The target is a pentapeptide repeat-containing protein from Cyanobacteriota: MNTKELLSRYMAGQRDFSNLNLMAVNLRNMNLPGINLSGANLTKANLTRTNLTRANLKGAILSGANLTETSFTRANLTNANLSGTNLEMANLSQASLSGATLPDGIDPGQRSKLVQSH

The starting binder is a nanobody of 125 residues: EVQLVESGGGVVQPGGSLRLSCAASGFTFKDSTLYWYRQAAGIERELIAYILDDRHIYYVDSVKGRFTISRDNSENTMYLQMNSLRAEDTGLYYCARLNIDEGYFYLPLEERLHWGQGTLVTVSS

Computed backbone of the complex, before any changes:
């Protein structure tokens, strides 16, 4: 499924995009609150300035995704794979990160910040 | 500048047919998803169909089987063939195009649409 199809379906009211292969999908500057991407493959996706407020990303594979200015406010990232991402560039206010694989270089203070919804 | 101009609206009897056109300019037409919306009096605009290409077409259930969306990329024009028209199809019909190149992620996607002026379809006996 490509970007154009995803956006058109979202505009038509679809919220369930779970378990899809969305490798390298470009969602830059897209407003997608409440989208269900649980278990989706988002490897190397462009999520720059993407609004994923309240998104379900449980178990999603985000390896190598670009998260510059991504909003994960209140998102569920439980068990997500965030390796190789620039996660510190994202807004994680009230996000759930339990069991997530974090990128290298996240220090204890940053980890405390990233796990705010406990 | 982006322009979308609808035409082909009019007054028809129930069971009749109309063909709407949407002439477009100011963007790369062949690469854009194009949408038809309609608005009955007192109701918010509703999506009724979209077309990515000839293999990726969507209709809401209320028009499926009666309406056919198509596009002609050489003429930068989208069409809506409306058959078996009903009184409930009465409304202002808009074509729209989503701006994926610019915009703020805070805005709902519907607020990033470029709209035409609309063409009125009236289905009455």

The site comprises a helix, from target Thr3 to Ala12, and a loop, from target Asn29 to Leu32. The nanobody's CDR1 and CDR2 meet the helix, while CDR3 reaches both helix and loop. Residues are numbered sequentially along each chain, without an antibody scheme. All structures and binding effects described here are computed, and experiments might show something different.

The first candidate has glutamate in place of Asp54 in CDR2, with asparagine in place of Tyr104 and tyrosine in place of Phe105 in CDR3. It is predicted to bind more tightly than the starting design. Tyr105 keeps the old ring's packing against target Asn29 and Arg49 and adds a backbone hydrogen bond to target Asn31. Asn104 newly brushes target Asn29, and position 54 still makes no lasting contact. The added bond may explain the gain, though no edit is tested alone. All three carry forward in the incumbent, the best design so far.

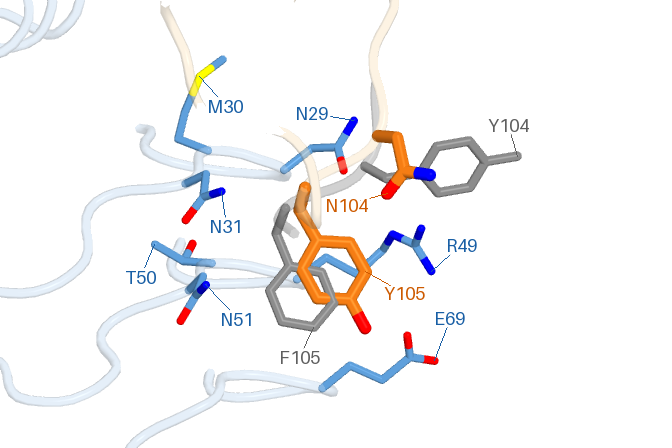
Tyrosine at binder position 105 and asparagine at 104 near target Asn29, Asn31 and Arg49, with old side chains gray, new ones orange and target residues blue. Throughout, dashed lines are the polar contacts of just the one model drawn; the text goes by what most predictions agree on, which may be fewer bonds.

The next candidate puts asparagine in place of Tyr50 in CDR2 and tyrosine in place of both Pro108 and Leu109 in CDR3. Predicted affinity decreases sharply. In the incumbent, Tyr50 covers target Ser8 and Ala12, Leu109 lies against target Tyr10 and Met11, and Pro108 grazes target Asn31. The candidate cannot be placed reliably, perhaps because it removes a ring from one part of the helix and crowds another.

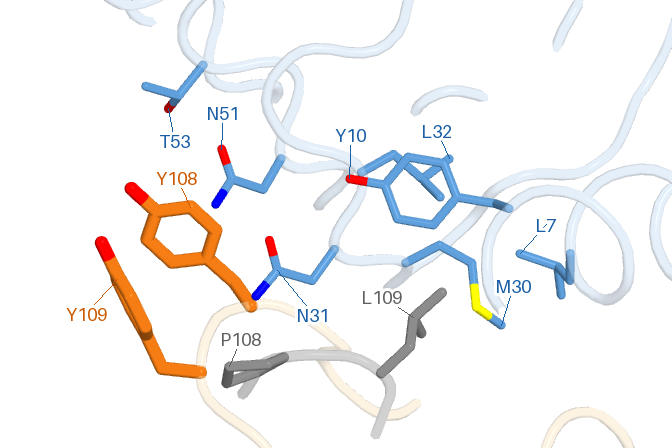
Tyrosines at binder positions 108 and 109, overlaid on the incumbent's pose near target Tyr10, Met30 and Asn31.

Glutamate in place of Asp31 in CDR1, with glutamine in place of Leu107 and tyrosine in place of Arg112 in CDR3, is expected to reduce affinity greatly. Binder Asp31 and Leu107 make backbone hydrogen bonds to target Lys4 and Asn31, respectively, and Arg112 bonds to the backbone of target Asn29. The new contacts are uncertain, but tyrosine seems a poor substitute for arginine's long, flexible hydrogen-bond donor.

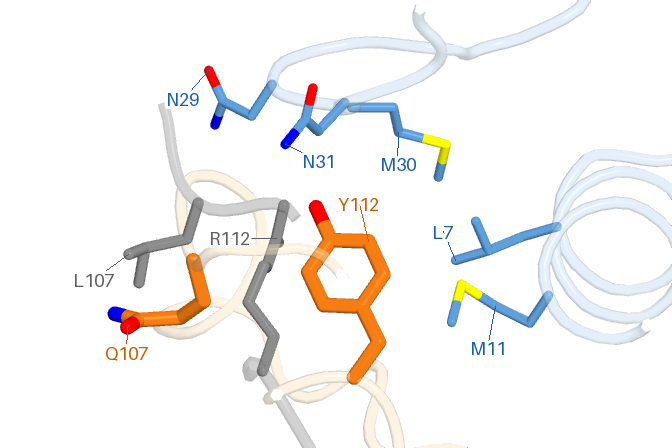
Tyrosine at binder position 112 and glutamine at 107, with target Met11, Asn29 and Asn31.

Another candidate combines glutamine in place of Leu107, glycine in place of Glu110 and tryptophan in place of Leu113. It is predicted to bind far more weakly, with no well-defined orientation. The incumbent's Glu110 and Leu113 both rest on target Met11, so removing one side chain and enlarging the other may spoil the fit around that methionine.

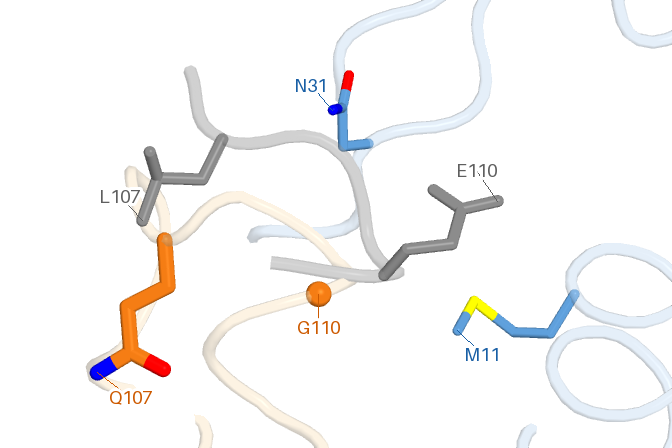
Glutamine at binder position 107 and glycine at 110, with target Met11 and Asn31.

Leucine in place of Thr33, a single edit in CDR1, is predicted to destabilize the complex severely. The incumbent's threonine forms a hydrogen bond with target Ser8. Leucine is larger and has no hydroxyl, so although its own placement is unresolved, the result suggests a need for a small polar group here.

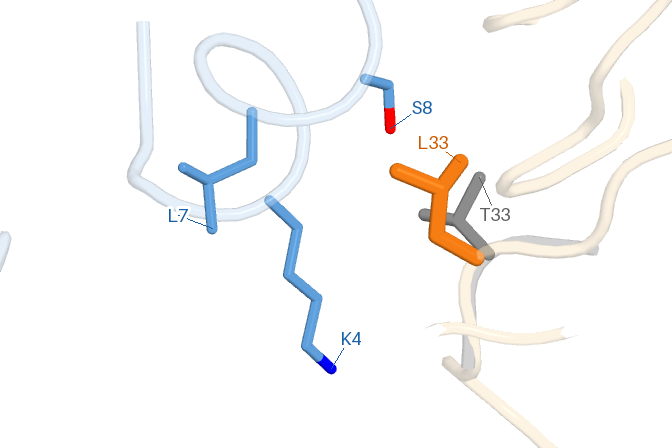
Leucine at binder position 33, overlaid on the incumbent's pose near target Lys4, Leu7 and Ser8.

With glutamate in place of Tyr50, methionine in place of Tyr105 and tyrosine in place of Arg112, the nanobody is predicted to bind much worse. No dependable arrangement emerges. The edits remove one ring from target Ser8 and Ala12, another from target Asn29 and Arg49, and the arginine that bonds to the target loop. Any of these losses could matter.

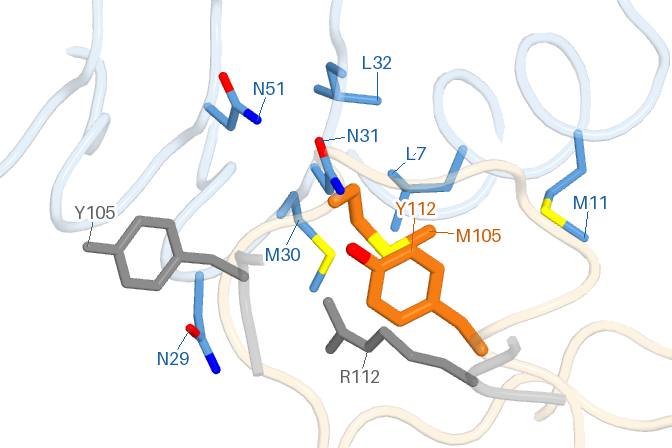
Methionine at binder position 105 and tyrosine at 112, overlaid on the incumbent's pose near target Asn29, Met30 and Asn31.

When the only edit is proline in place of Leu109, predicted affinity decreases steeply. Leucine offers a branched hydrocarbon surface to target Tyr10 and Met11. Proline reaches less far and constrains the backbone, so either lost packing or a distorted CDR3 could explain why the candidate has no clear binding mode.

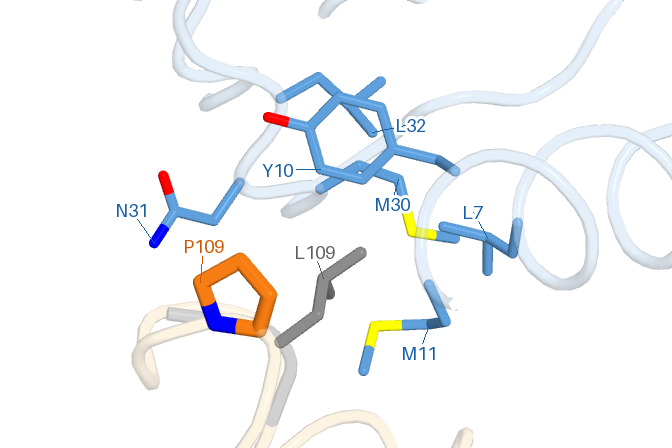
Proline at binder position 109, with target Tyr10, Met11 and Met30.

Methionine in place of Glu110 is expected to reduce affinity. Glutamate packs against target Met11, whereas the new side chain only skims it. A more hydrophobic residue thus need not pack better, even beside a nonpolar partner.

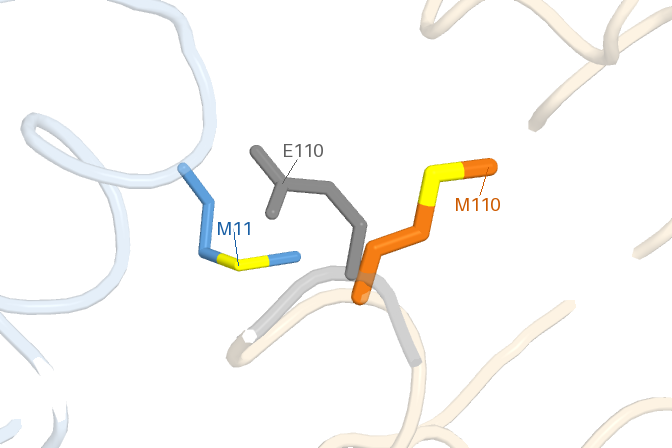
Methionine at binder position 110, with target Met11.

Threonine in place of Leu107 leaves predicted affinity essentially unchanged. The backbone hydrogen bond to target Asn31 survives, as suits an interaction that does not use the side chain. Binder Tyr105 also gains contact with target Thr50, without evident benefit, and the incumbent keeps its leucine.

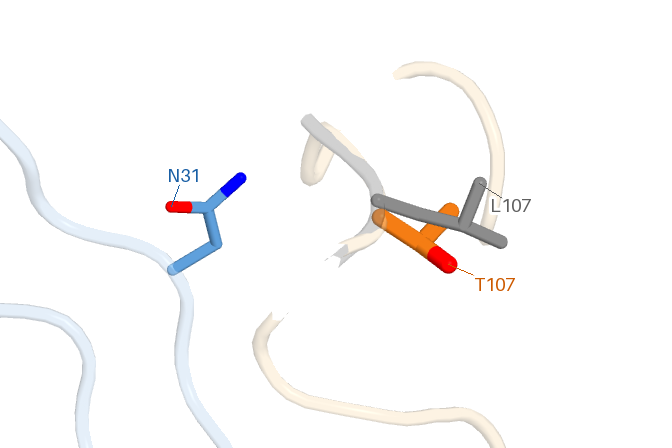
Threonine at binder position 107, with target Asn31.

A candidate with glutamine in place of Asp31, leucine in place of Tyr50 and methionine in place of Tyr105 is predicted to bind far more weakly. Its geometry is uncertain, including the fate of the backbone bond to target Lys4. Leucine and methionine are hydrophobic, but may not reproduce the flat surfaces that the tyrosines present to the target's helix and loop.

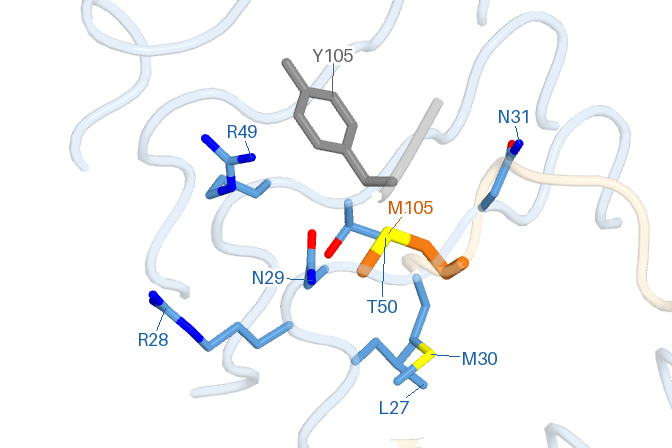
Methionine at binder position 105, overlaid on the incumbent's pose near target Asn29, Asn31 and Arg49.

Tryptophan in place of Asp31, glutamine in place of Leu109 and lysine in place of Glu110 are together predicted to destabilize the complex greatly. Without a trustworthy structure, several causes remain plausible: added bulk near target Lys4, a polar amide against target Tyr10 and Met11, and a reversed charge next door.

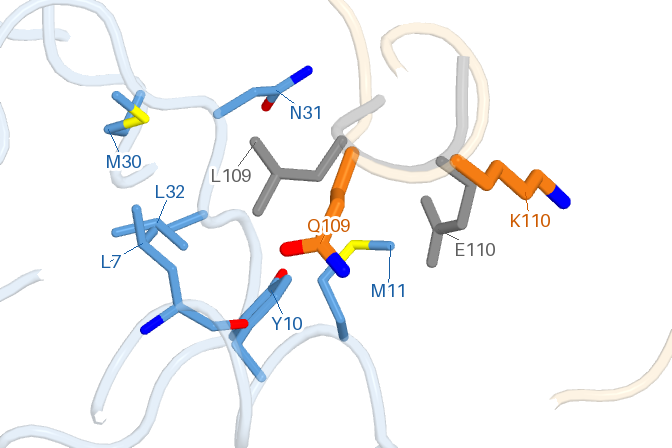
Glutamine at binder position 109 and lysine at 110, overlaid on the incumbent's pose near target Tyr10 and Met11.

The next candidate has phenylalanine in place of Leu98 and aspartate in place of each of Ser32, Asn99 and Tyr106. Predicted affinity increases. In CDR3, Leu98 contacts target Leu7, whereas the larger Phe98 meets target Met11 and Met30, spanning helix and loop. Binder Leu109 also reaches target Met30. In CDR1, Asp32 gains a glancing contact with target Lys4. Asp99, like its predecessor, has no steady partner, and Asp106 retains the backbone bond to target Asn31. Aromatic rings pair well with methionine, which makes Phe98 a plausible contributor, but its effect is not isolated. All four edits enter the incumbent.

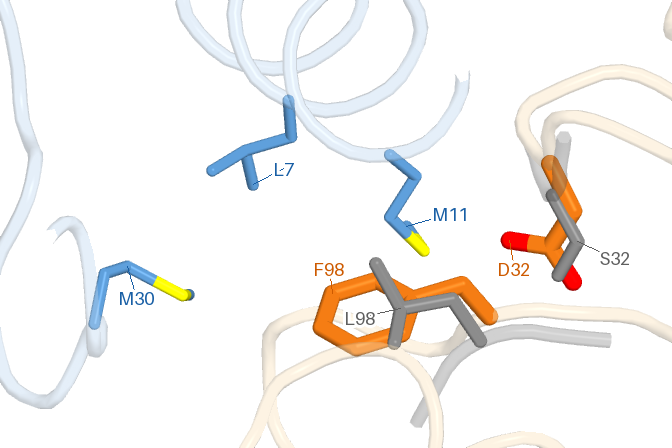
Phenylalanine at binder position 98 and aspartate at 32, with target Leu7, Met11 and Met30.

Tyrosine in place of Leu107, proline in place of Leu109 and phenylalanine in place of Leu113 give a candidate predicted to bind much worse than this incumbent. It finds no convincing position on the target. The leucines normally bond to target Asn31 through the backbone or pack around target Tyr10, Met11 and Met30. Proline is already unfavorable alone and may suffice to explain the loss.

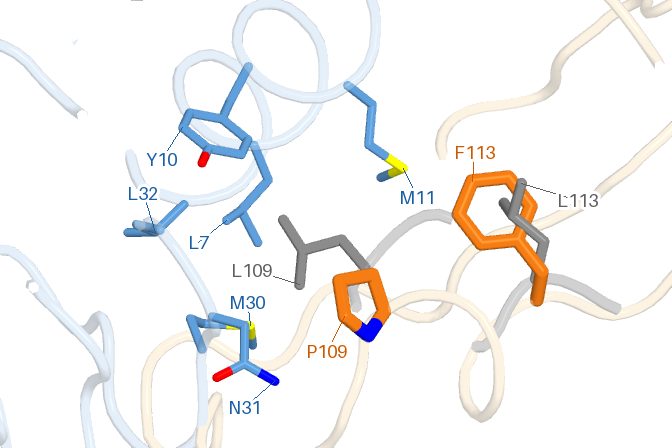
Proline at binder position 109 and phenylalanine at 113, overlaid on the incumbent's pose near target Tyr10, Met11 and Met30.

Serine in place of Pro108 is expected to enhance affinity. Both residues only graze target Asn31, so the contacts do not explain the gain, although a freer backbone might help CDR3 settle. The serine is carried forward.

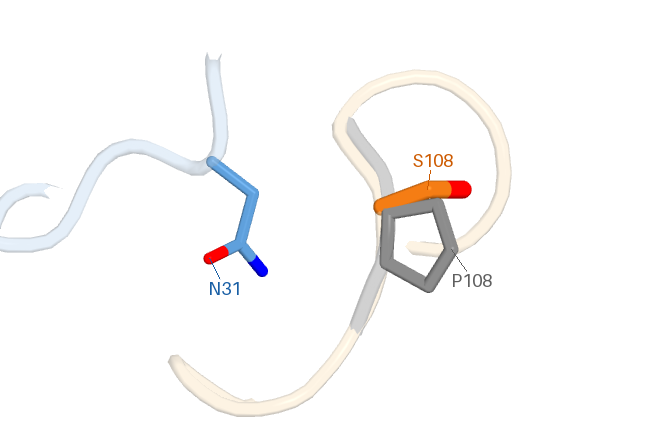
Serine at binder position 108, with target Asn31.

With glutamate in place of Arg112, predicted affinity decreases greatly, and the binding mode becomes uncertain. Arginine can donate a hydrogen bond to the backbone carbonyl of target Asn29. A carboxylate cannot, which probably contributes to the loss.

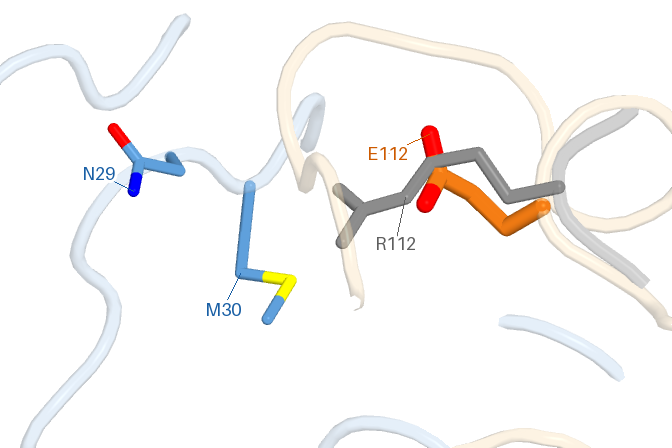
Glutamate at binder position 112, overlaid on the incumbent's pose near target Asn29 and Met30.

A further candidate carries leucine in place of Asp32, aspartate in place of Leu52, lysine in place of Ile100 and methionine in place of Leu109. It is predicted to bind far more weakly, and its contacts cannot be assigned. The incumbent's Leu52 lies along target Lys4 and Glu5, and its Ile100 against target Thr3 and Leu7. Burying charges there may be costly, though the other edits, near target Lys4 and Met11, could share the blame.

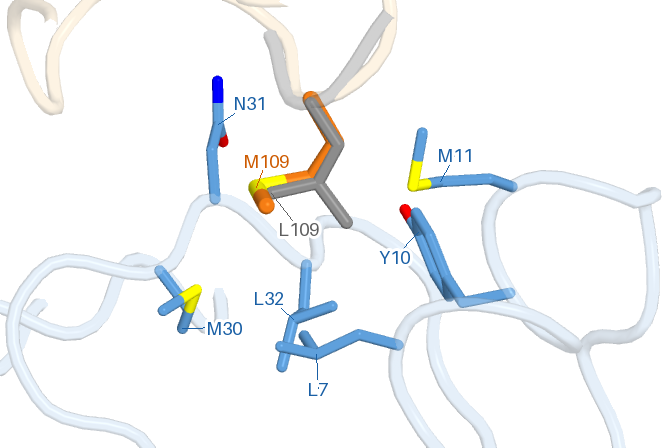
Methionine at binder position 109, with target Tyr10, Met11 and Met30.

The best design overall carries Asp32, Glu54, Phe98, Asp99, Asn104, Tyr105, Asp106 and Ser108. It has a confidently modelled interface and is predicted to bind far more tightly than the starting nanobody.

Its sequence is: EVQLVESGGGVVQPGGSLRLSCAASGFTFKDDTLYWYRQAAGIERELIAYILDERHIYYVDSVKGRFTISRDNSENTMYLQMNSLRAEDTGLYYCARFDIDEGNYDLSLEERLHWGQGTLVTVSS

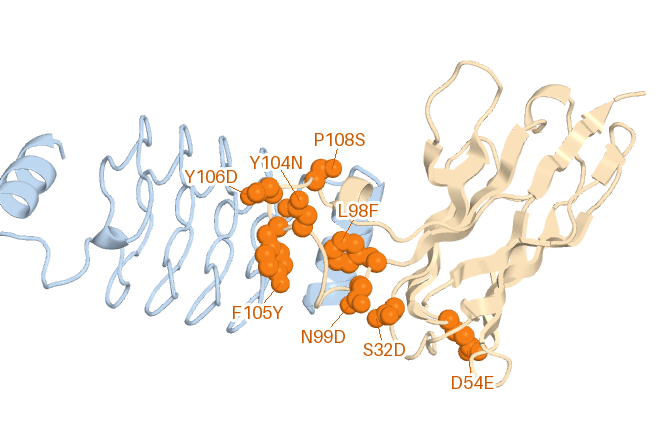
The final complex, with the target pale blue, the binder pale orange and side chains that differ from the start as orange spheres.

The predictions favor a binder that surrounds target Met11 with aromatic and aliphatic side chains, here Tyr35, Phe98, Leu109 and Leu113, with Phe98 also reaching target Met30. Binder Leu47, Tyr50 and Tyr58 cover target Ala12, while Leu52 and Ile100 supply nonpolar surface near the start of the helix. Hydrogen bonds complete the fit: a small hydroxyl residue at binder position 33 for target Ser8, histidine at 56 for target Glu5, arginine at 112 for the backbone of target Asn29, and the main chain at 105 and 107 for target Asn31. Position 107 tolerates threonine, and serine is preferred to proline at 108.

Single edits argue against leucine at binder position 33, proline at 109, methionine at 110 and glutamate at 112. Combined edits suggest, less firmly, keeping the rings at 50 and 105 and avoiding charge at 52 and 100.